# A nanobody against a bacterial PRC-barrel protein

The nanobody covers a varied surface on this bacterial PRC-barrel domain-containing protein: strands carrying aromatic and aliphatic side chains, loops offering glutamates, and a tryptophan-rich helix near the C-terminus.

Target sequence: MSITFGDNVRILSSPETDDKGLTGKLGQVYGETTPSVTAVEVIGEVRNDYAINVAIEGIGSELWFAPELLELVDHAEGTEIVIGSYRAVRKADGTWDESGTNTSKEWWQFWK

Starting nanobody: DVQLVESGGGLVQPGGSLRLSCAASGRTSGILAMGWFRQAPGKEREFIGAISWISGSTYYAVSEKGRFTISRDNSKNTLYLQMNSLRPEDTAVYYCAAKRITLTGRKLPVHDYWGQGTLVTVSS

Modelled complex:
Amino acid sequence: MSITFGDNVRILSSPETDDKGLTGKLGQVYGETTPSVTAVEVIGEVRNDYAINVAIEGIGSELWFAPELLELVDHAEGTEIVIGSYRAVRKADGTWDESGTNTSKEWWQFWK
Amino acid sequence: DVQLVESGGGLVQPGGSLRLSCAASGRTSGILAMGWFRQAPGKEREFIGAISWISGSTYYAVSEKGRFTISRDNSKNTLYLQMNSLRPEDTAVYYCAAKRITLTGRKLPVHDYWGQGTLVTVSS
């Protein structure tokens, strides 16, 4: 089961997640990393040098998890990212629909 | 909180090739897109192209003639720019940029980050 950017996930029970009060909480996937390169702190055992960032509901921070501590809930269909004329909408199949982006103006023109 | 470091610039002869890298570090979660810009002496900063971090789709400035290729390695948070058939007018400082979201409310605020730049000089 592949967890990707934008997915809704639930944090599973483990000694570490139980101790931190994270078990059962919901969140959204905000990224992935190679911990040996980025040196991020990871909750759970790092296998295959891979960790997933989750933005947890009700907490103002993002945390890195071993993938086995995360359960896919759904692909968060309807989630929208809007940056100027750029628009991406999450589809039920876990892909992003960028077709609504207004190409009459380059969306990256507002980089500062 | 996000740091972008360009590398690979230098002196190259006309017609030559050069590959630039941009490594992202720090708070890299939520990066949506990364891109390349350049600024020649006395000119405004010019967009070259960008890649969507979530789809892998590339977008190039209309002025590019297919000599430049943008690619990425998501697992290493690294952006690349392959430049071929270089000309003296390609001489510039090349900048990496990233757009990152942060967690607040229903609409996710977007932040822009810039690297320090790497100098490319095309001269015989």
């Amino acid at each position: 089961m592949s967890i990707t950017f934008g997915d809704n996930v639930r944090i599973l029970s483990s000694p570490e997640t139980d101790d931190k009060g994270l078990t059962g909480k919901l969140g959204q996937v905000y990224g992935e990393t190679t911990p040996s390169v980025t040196a991020v702190e990871v909750i759970g055992e790092v296998r295959n040098d891979y960790a997933i960032n989750v933005a947890i509901e009700g907490i103002g921070s993002e945390l890195w998890f071993a993938p086995e501590l995360l359960e896919l809930v759904d692909h968060a269909e309807g989630t929208e990212i809007v940056i100027g004329s750029y628009r991406a909408v999450r589809k039920a199949d876990g892909t992003w629909d960028e077709s609504g982006t207004n190409t009459s103006k380059e969306w990256w023109q507002f980089w500062k | 909180d996000v740091q972008l470091v360009e590398s690979g610039g230098g002196l190259v002869q006309p017609g030559g090739s050069l590959r630039l890298s941009c490594a992202a570090s720090g708070r890299t979660s939520g990066i949506l897109a990364m891109g390349w810009f350049r600024q020649a002496p006395g000119k405004e900063r010019e967009f070259i192209g960008a890649i969507s971090w979530i789809s892998g789709s590339t977008y190039y400035a209309v002025s590019e003639k297919g000599r430049f290729t943008i690619s990425r390695d998501n697992s290493k948070n690294t952006l690349y720019l392959q430049m071929n058939s270089l000309r003296p007018e390609d001489t510039a400082v090349y900048y990496c940029a990233a757009k990152r979201i942060t967690l607040t409310g229903r609409k996710l605020p977007v932040h822009d980050y810039w690297g320090q730049g790497t100098l490319v000089t095309v001269s015989s």

All structures and binding changes here are computational predictions, unconfirmed by measurement. Numbering runs sequentially along each chain and follows no antibody scheme. Every swap is in the binder, and each variant is compared with the working design, the best so far.

## The CDR loops and the surface beneath them

Problem: What follows from I54→T in CDR2 together with R100→Y in CDR3?

Solution: The pair is expected to reduce affinity. Binder I54 originally rests against target F5 and W96, while binder R100 forms a salt bridge with target E62. The variant has no reliable pose, but less hydrophobic surface and a missing charge are plausible costs.

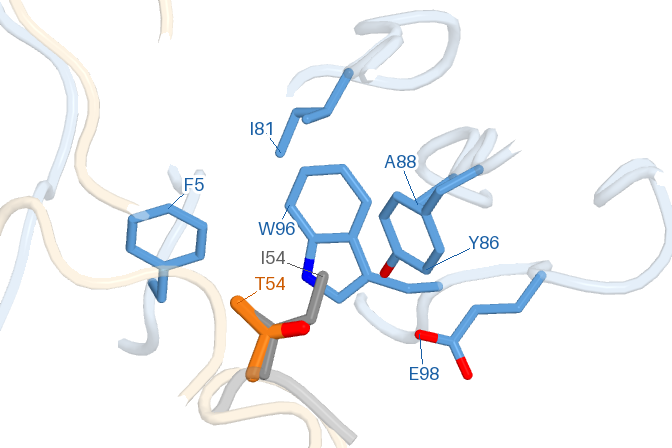
I54→T is overlaid on the earlier pose, with the old side chain gray, the new one orange, and target residues including F5 and W96 blue. The close-ups each come from a single predicted structure, whose polar contacts are dashed; a bond that most other predictions lack is treated as absent in the text.

Problem: How does CDR2 take I54→D with S55→H?

Solution: This variant is inferior by the score. Its placement is uncertain, though aspartate would bring charge to a hydrophobic patch, and histidine may disrupt the hydrogen bond from binder S55 to target E98.

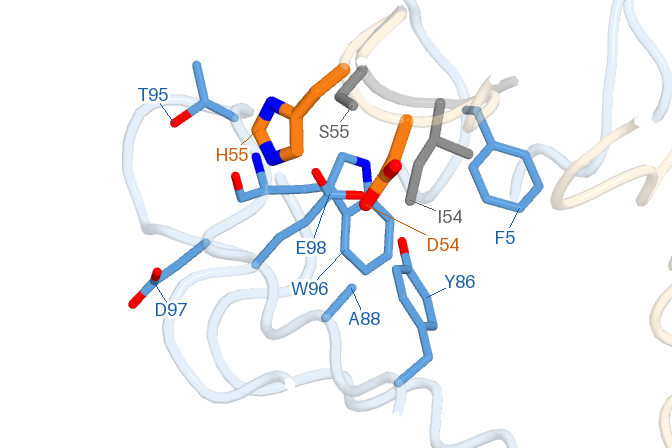
I54→D and S55→H are laid onto the earlier pose near target F5, W96 and E98.

Problem: What does S29→R do in CDR1?

Solution: It is predicted to destabilize the complex. The serine hydrogen-bonds to target N53 and E62 and touches W64. Arginine could in principle pair with that glutamate, but no dependable structure emerges, so a nearby opposite charge seems insufficient.

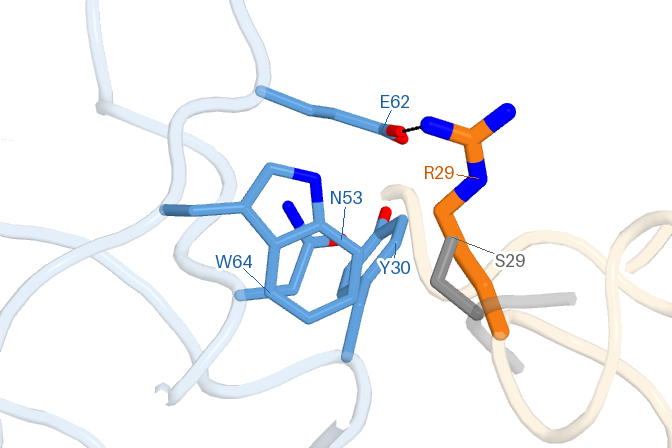
S29→R appears among target Y30, N53, E62 and W64.

Problem: How does A97→L fare at the base of CDR3?

Solution: Lower affinity is expected. The alanine lies against target W111 on the helix. Leucine cannot be placed with confidence, and it may crowd the space that the tryptophan needs.

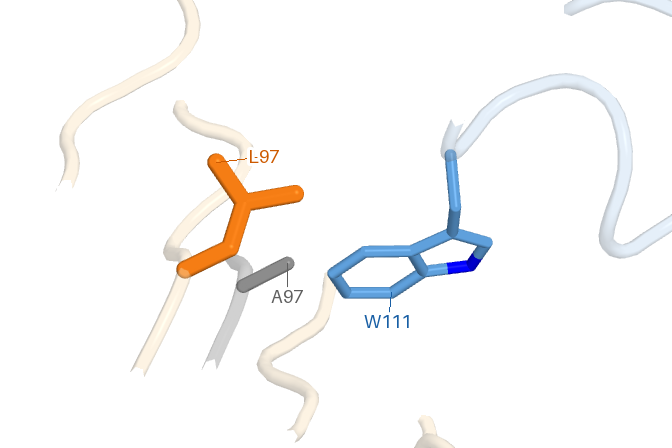
A97→L is shown beside target W111.

Problem: What if S52→N and S55→G in CDR2 accompany K99→L in CDR3?

Solution: By the score, the combination is inferior. Both serines originally hydrogen-bond to target E98, and the lysine lies along target I83, W107 and W111. Any of these contacts could suffer, and the unresolved pose cannot tell us which.

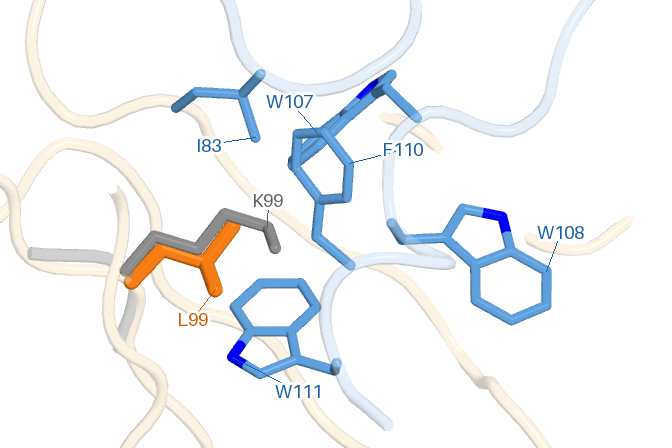
K99→L is drawn with target I83, W107 and W111.

Problem: What comes of shortening two CDR3 neighbours, R100→A and I101→V?

Solution: The prediction is a less stable complex. Alanine cannot keep the salt bridge to target E62, and valine may reach target Y30 less well than isoleucine does. The new geometry remains uncertain.

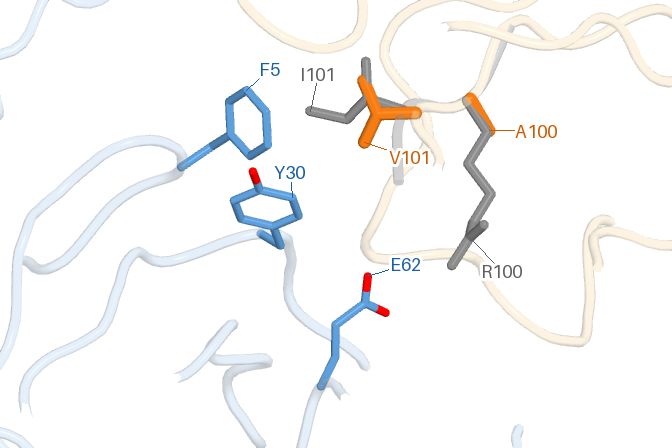
R100→A and I101→V are superimposed on the earlier pose beside target F5, Y30 and E62.

Problem: How do I54→G in CDR2 and L103→F in CDR3 work together?

Solution: They are expected to reduce affinity. Glycine removes the side chain that meets target F5 and W96, while phenylalanine adds bulk where leucine touches target A55. No trustworthy pose separates these effects.

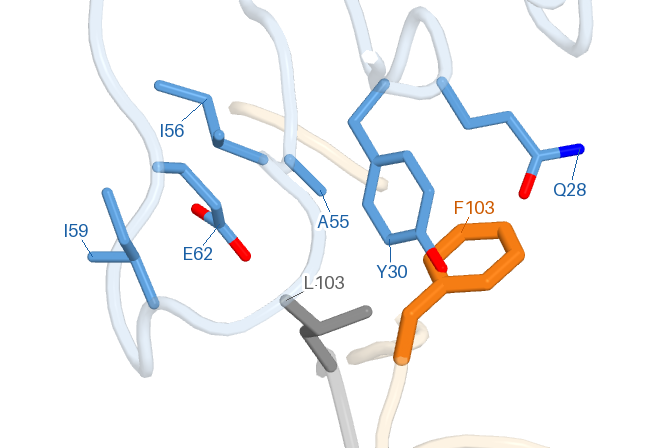
L103→F is laid onto the earlier pose near target Y30 and A55.

Problem: What happens when G35→W in CDR1 joins A97→L?

Solution: This pair is predicted to destabilize the complex. The glycine only grazes target W111, the ring that binder A97 also meets. Enlarging both residues may overfill that space, although the model settles on no clear arrangement. The starting nanobody remains the working design.

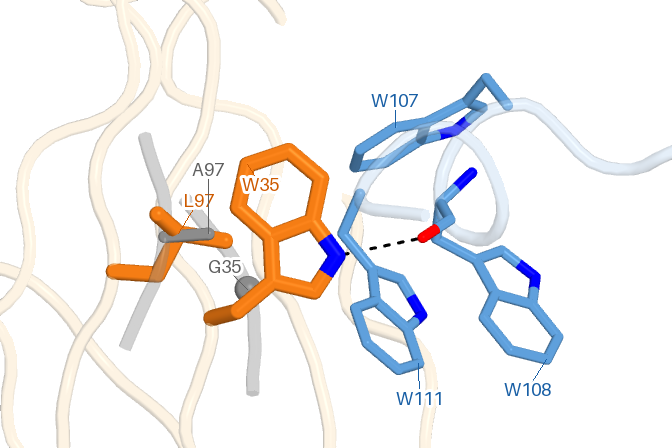
G35→W and A97→L appear with target W107, W108 and W111.

## CDR1 and CDR2, from strands to helix

Problem: What does an aromatic ring do in CDR1, through S29→Y?

Solution: The swap is expected to enhance affinity, and it enters the working design. Tyrosine keeps a hydrogen bond to target E62 and spreads across target Y30, N53, S61 and E62. That broader contact apparently outweighs losing the hydrogen bond to N53 and the contact between binder L103 and target A55. Since arginine fares worse here, a ring with a hydroxyl probably matters more than size alone.

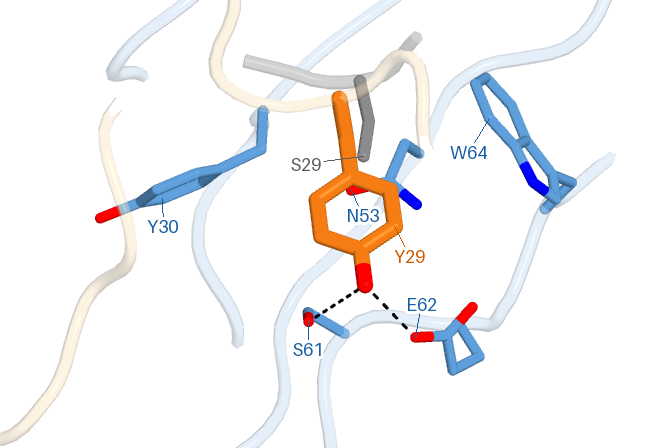
S29→Y is shown with target Y30, N53, S61 and E62.

Problem: How does A50→I fare at the start of CDR2?

Solution: It is inferior to the working design by the score. This alanine also touches target W111. The variant's pose is unreliable, but a branched side chain may obstruct the helix, as suspected at binder position 97.

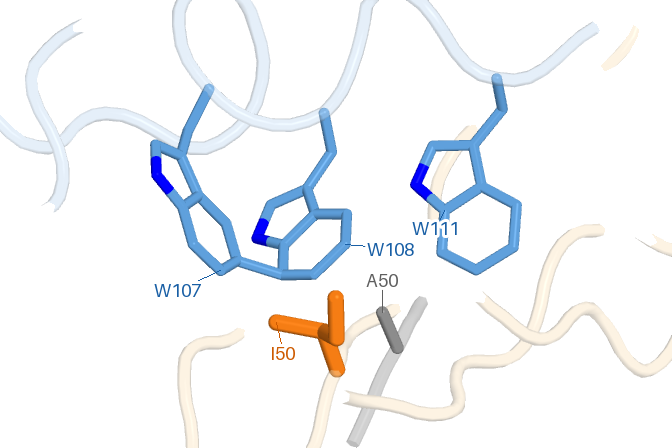
A50→I sits beside target W107, W108 and W111.

Problem: What follows from I54→G in CDR2 with K99→G in CDR3?

Solution: Affinity is expected to fall sharply. The swaps remove side chains that meet target F5 and W96 in one patch and W111 in another. Glycines may also loosen both loops, though there is no convincing structure to check this against.

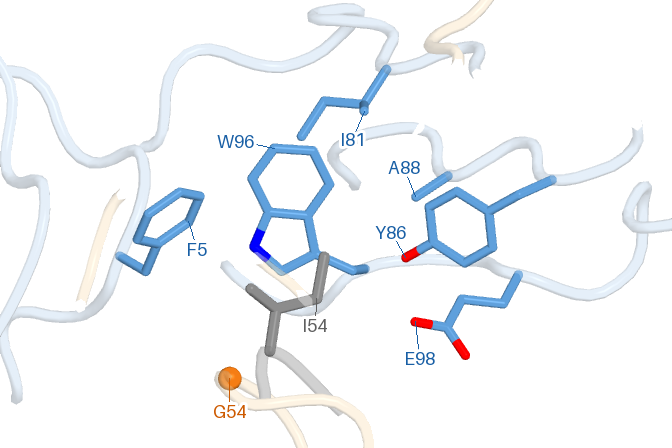
I54→G is overlaid on the earlier pose near target F5, I81 and W96.

## CDR3 and its neighbouring loops

Problem: How does CDR3 respond to L103→R, V110→F and D112→Q?

Solution: The trio is predicted to stabilize the complex greatly, and all three swaps are carried forward. Binder F110 keeps valine's contact with target I83 using a larger hydrophobic group. Binder Q112 stays against target W111 and adds a hydrogen bond to its backbone; unlike charged aspartate, its side chain can be a donor. Binder R103 only brushes target Y30, where leucine made closer contact.

Elsewhere, binder N74 gains a hydrogen bond to target E32, and binder K76 and T104 meet target T34 and T79, respectively. The benefit may be spread across the interface, and no single swap can claim it.

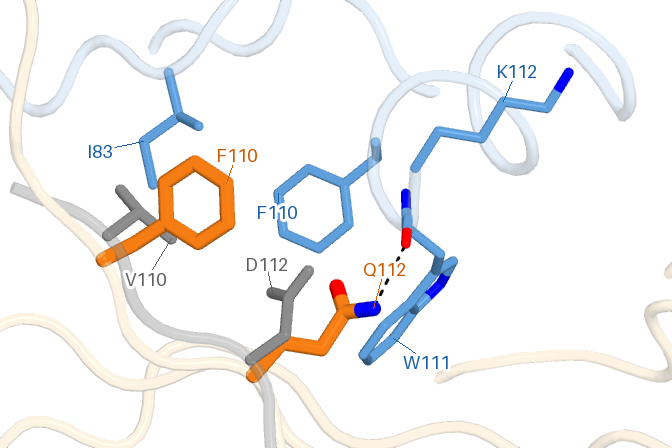
V110→F and D112→Q are drawn with the target's I83, F110, W111 and K112.

Problem: What does S55→I do on its own in CDR2?

Solution: It is far inferior by the score. Isoleucine touches target W96 and E98 but gives up serine's hydrogen bond to E98. Binder L32 also loses target Y86 and F110, and binder A33 loses target F110. New contacts, including a hydrogen bond from binder S57 to target E98, evidently fail to compensate. A small polar residue seems better suited to this glutamate.

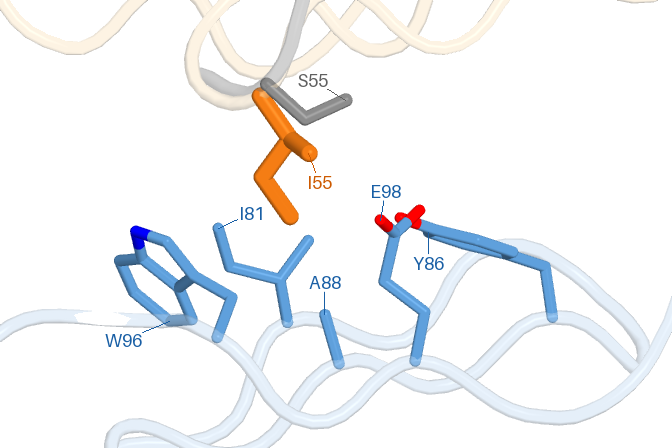
S55→I appears near target Y86, W96 and E98.

Problem: With CDR3 changed, what does the reversal Y29→S do in CDR1?

Solution: It is expected to reduce affinity greatly. Serine still hydrogen-bonds to target E62 and touches Y30 and N53, but the ring's packing against target S61, E62 and W64 disappears. Binder N74 also loses its hydrogen bond to target E32, and binder T104 loses target T79 and I81. Tyrosine may therefore help seat the wider interface, and it stays.

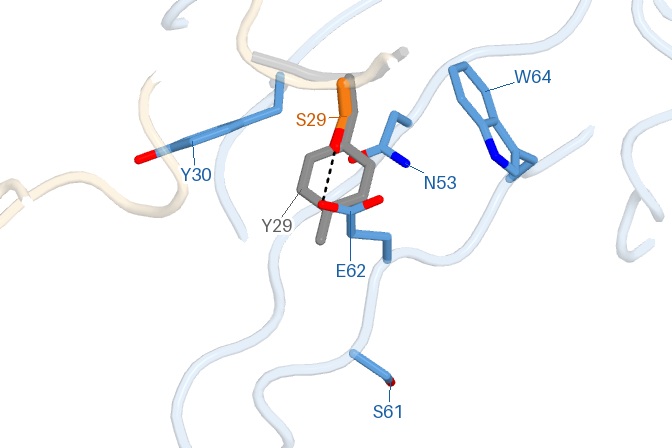
Y29→S is shown among target Y30, N53, S61, E62 and W64.

Problem: What comes of two tyrosines in CDR3, R103→Y and G105→Y?

Solution: Together they are predicted to destabilize the complex. Binder Y103 meets target Y30 and A55, and binder Y105 reaches target E57. However, glycine's backbone hydrogen bonds with target E80 and V82 vanish, as does binder T104's hydrogen bond to target Y30 and its packing against T79 and I81. Despite some gains elsewhere, the added contacts seem a poor trade for backbone pairing along the strand.

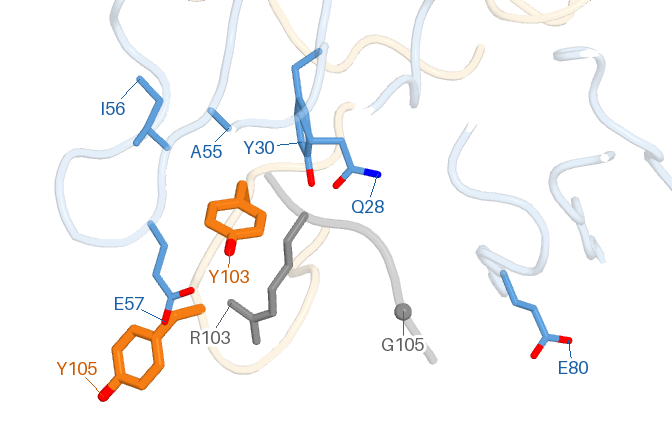
R103→Y and G105→Y appear with target Y30, A55, E57 and E80.

Problem: How does I54→L in CDR2 combine with L108→E in CDR3?

Solution: The variant is superior by the score and becomes the working design. Binder L54 keeps target F5 and W96, though it no longer touches E98. Binder E108 has no steady partner, giving up leucine's contact with target I81 and its backbone hydrogen bond with V82. Meanwhile, binder A50 and K99 regain target W111 and I83, respectively. These mixed changes do not clearly explain the gain, and neither swap is tested alone.

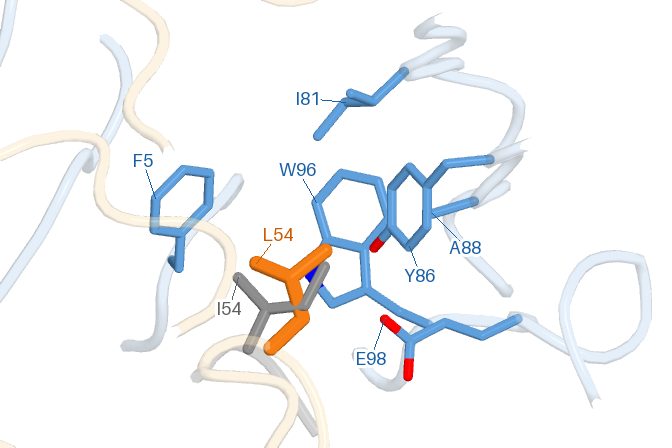
I54→L is drawn beside target F5, W96 and E98.

## The whole interface

The best design overall carries S29→Y, I54→L, L103→R, L108→E, V110→F and D112→Q. It is far superior to the start by the score, and its interface is modelled with confidence.

Final nanobody: DVQLVESGGGLVQPGGSLRLSCAASGRTYGILAMGWFRQAPGKEREFIGAISWLSGSTYYAVSEKGRFTISRDNSKNTLYLQMNSLRPEDTAVYYCAAKRITRTGRKEPFHQYWGQGTLVTVSS

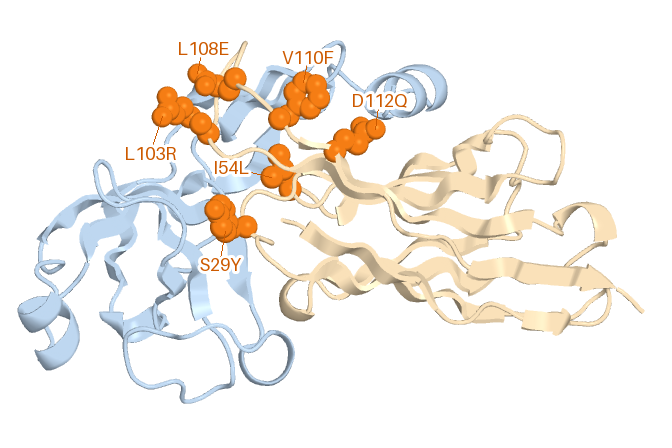
The final complex shows the target in pale blue and the binder in pale orange, with side chains that differ from the start as orange spheres.

Along the target's strands, the predictions favor tyrosine at binder position 29, covering the patch around target Y30 and N53 while hydrogen-bonding to E62. They also favor keeping binder G30 and G105, whose backbones pair with target Y30 and with E80 and V82, respectively.

In CDR2, the preferred pattern is an aliphatic residue at 54 against target F5 and W96, flanked by serines at 52 and 55 that bond to target E98. Variants with threonine, aspartate or glycine at 54 all score worse, although each carries another swap.

At the helix, the predictions favor small binder residues at 35, 50 and 97, leaving room for the target's tryptophans to meet binder F37, F47, Y59 and K99. Nearby, they favor binder F110 against target I83 and binder Q112 against target W111, with the evidence applying to these and binder R103 as a set. The changes to avoid are those likely to crowd target W111, strip hydrophobic cover from target F5 and W96, remove the hydroxyls beside target E98, or break the backbone pairing at binder G105.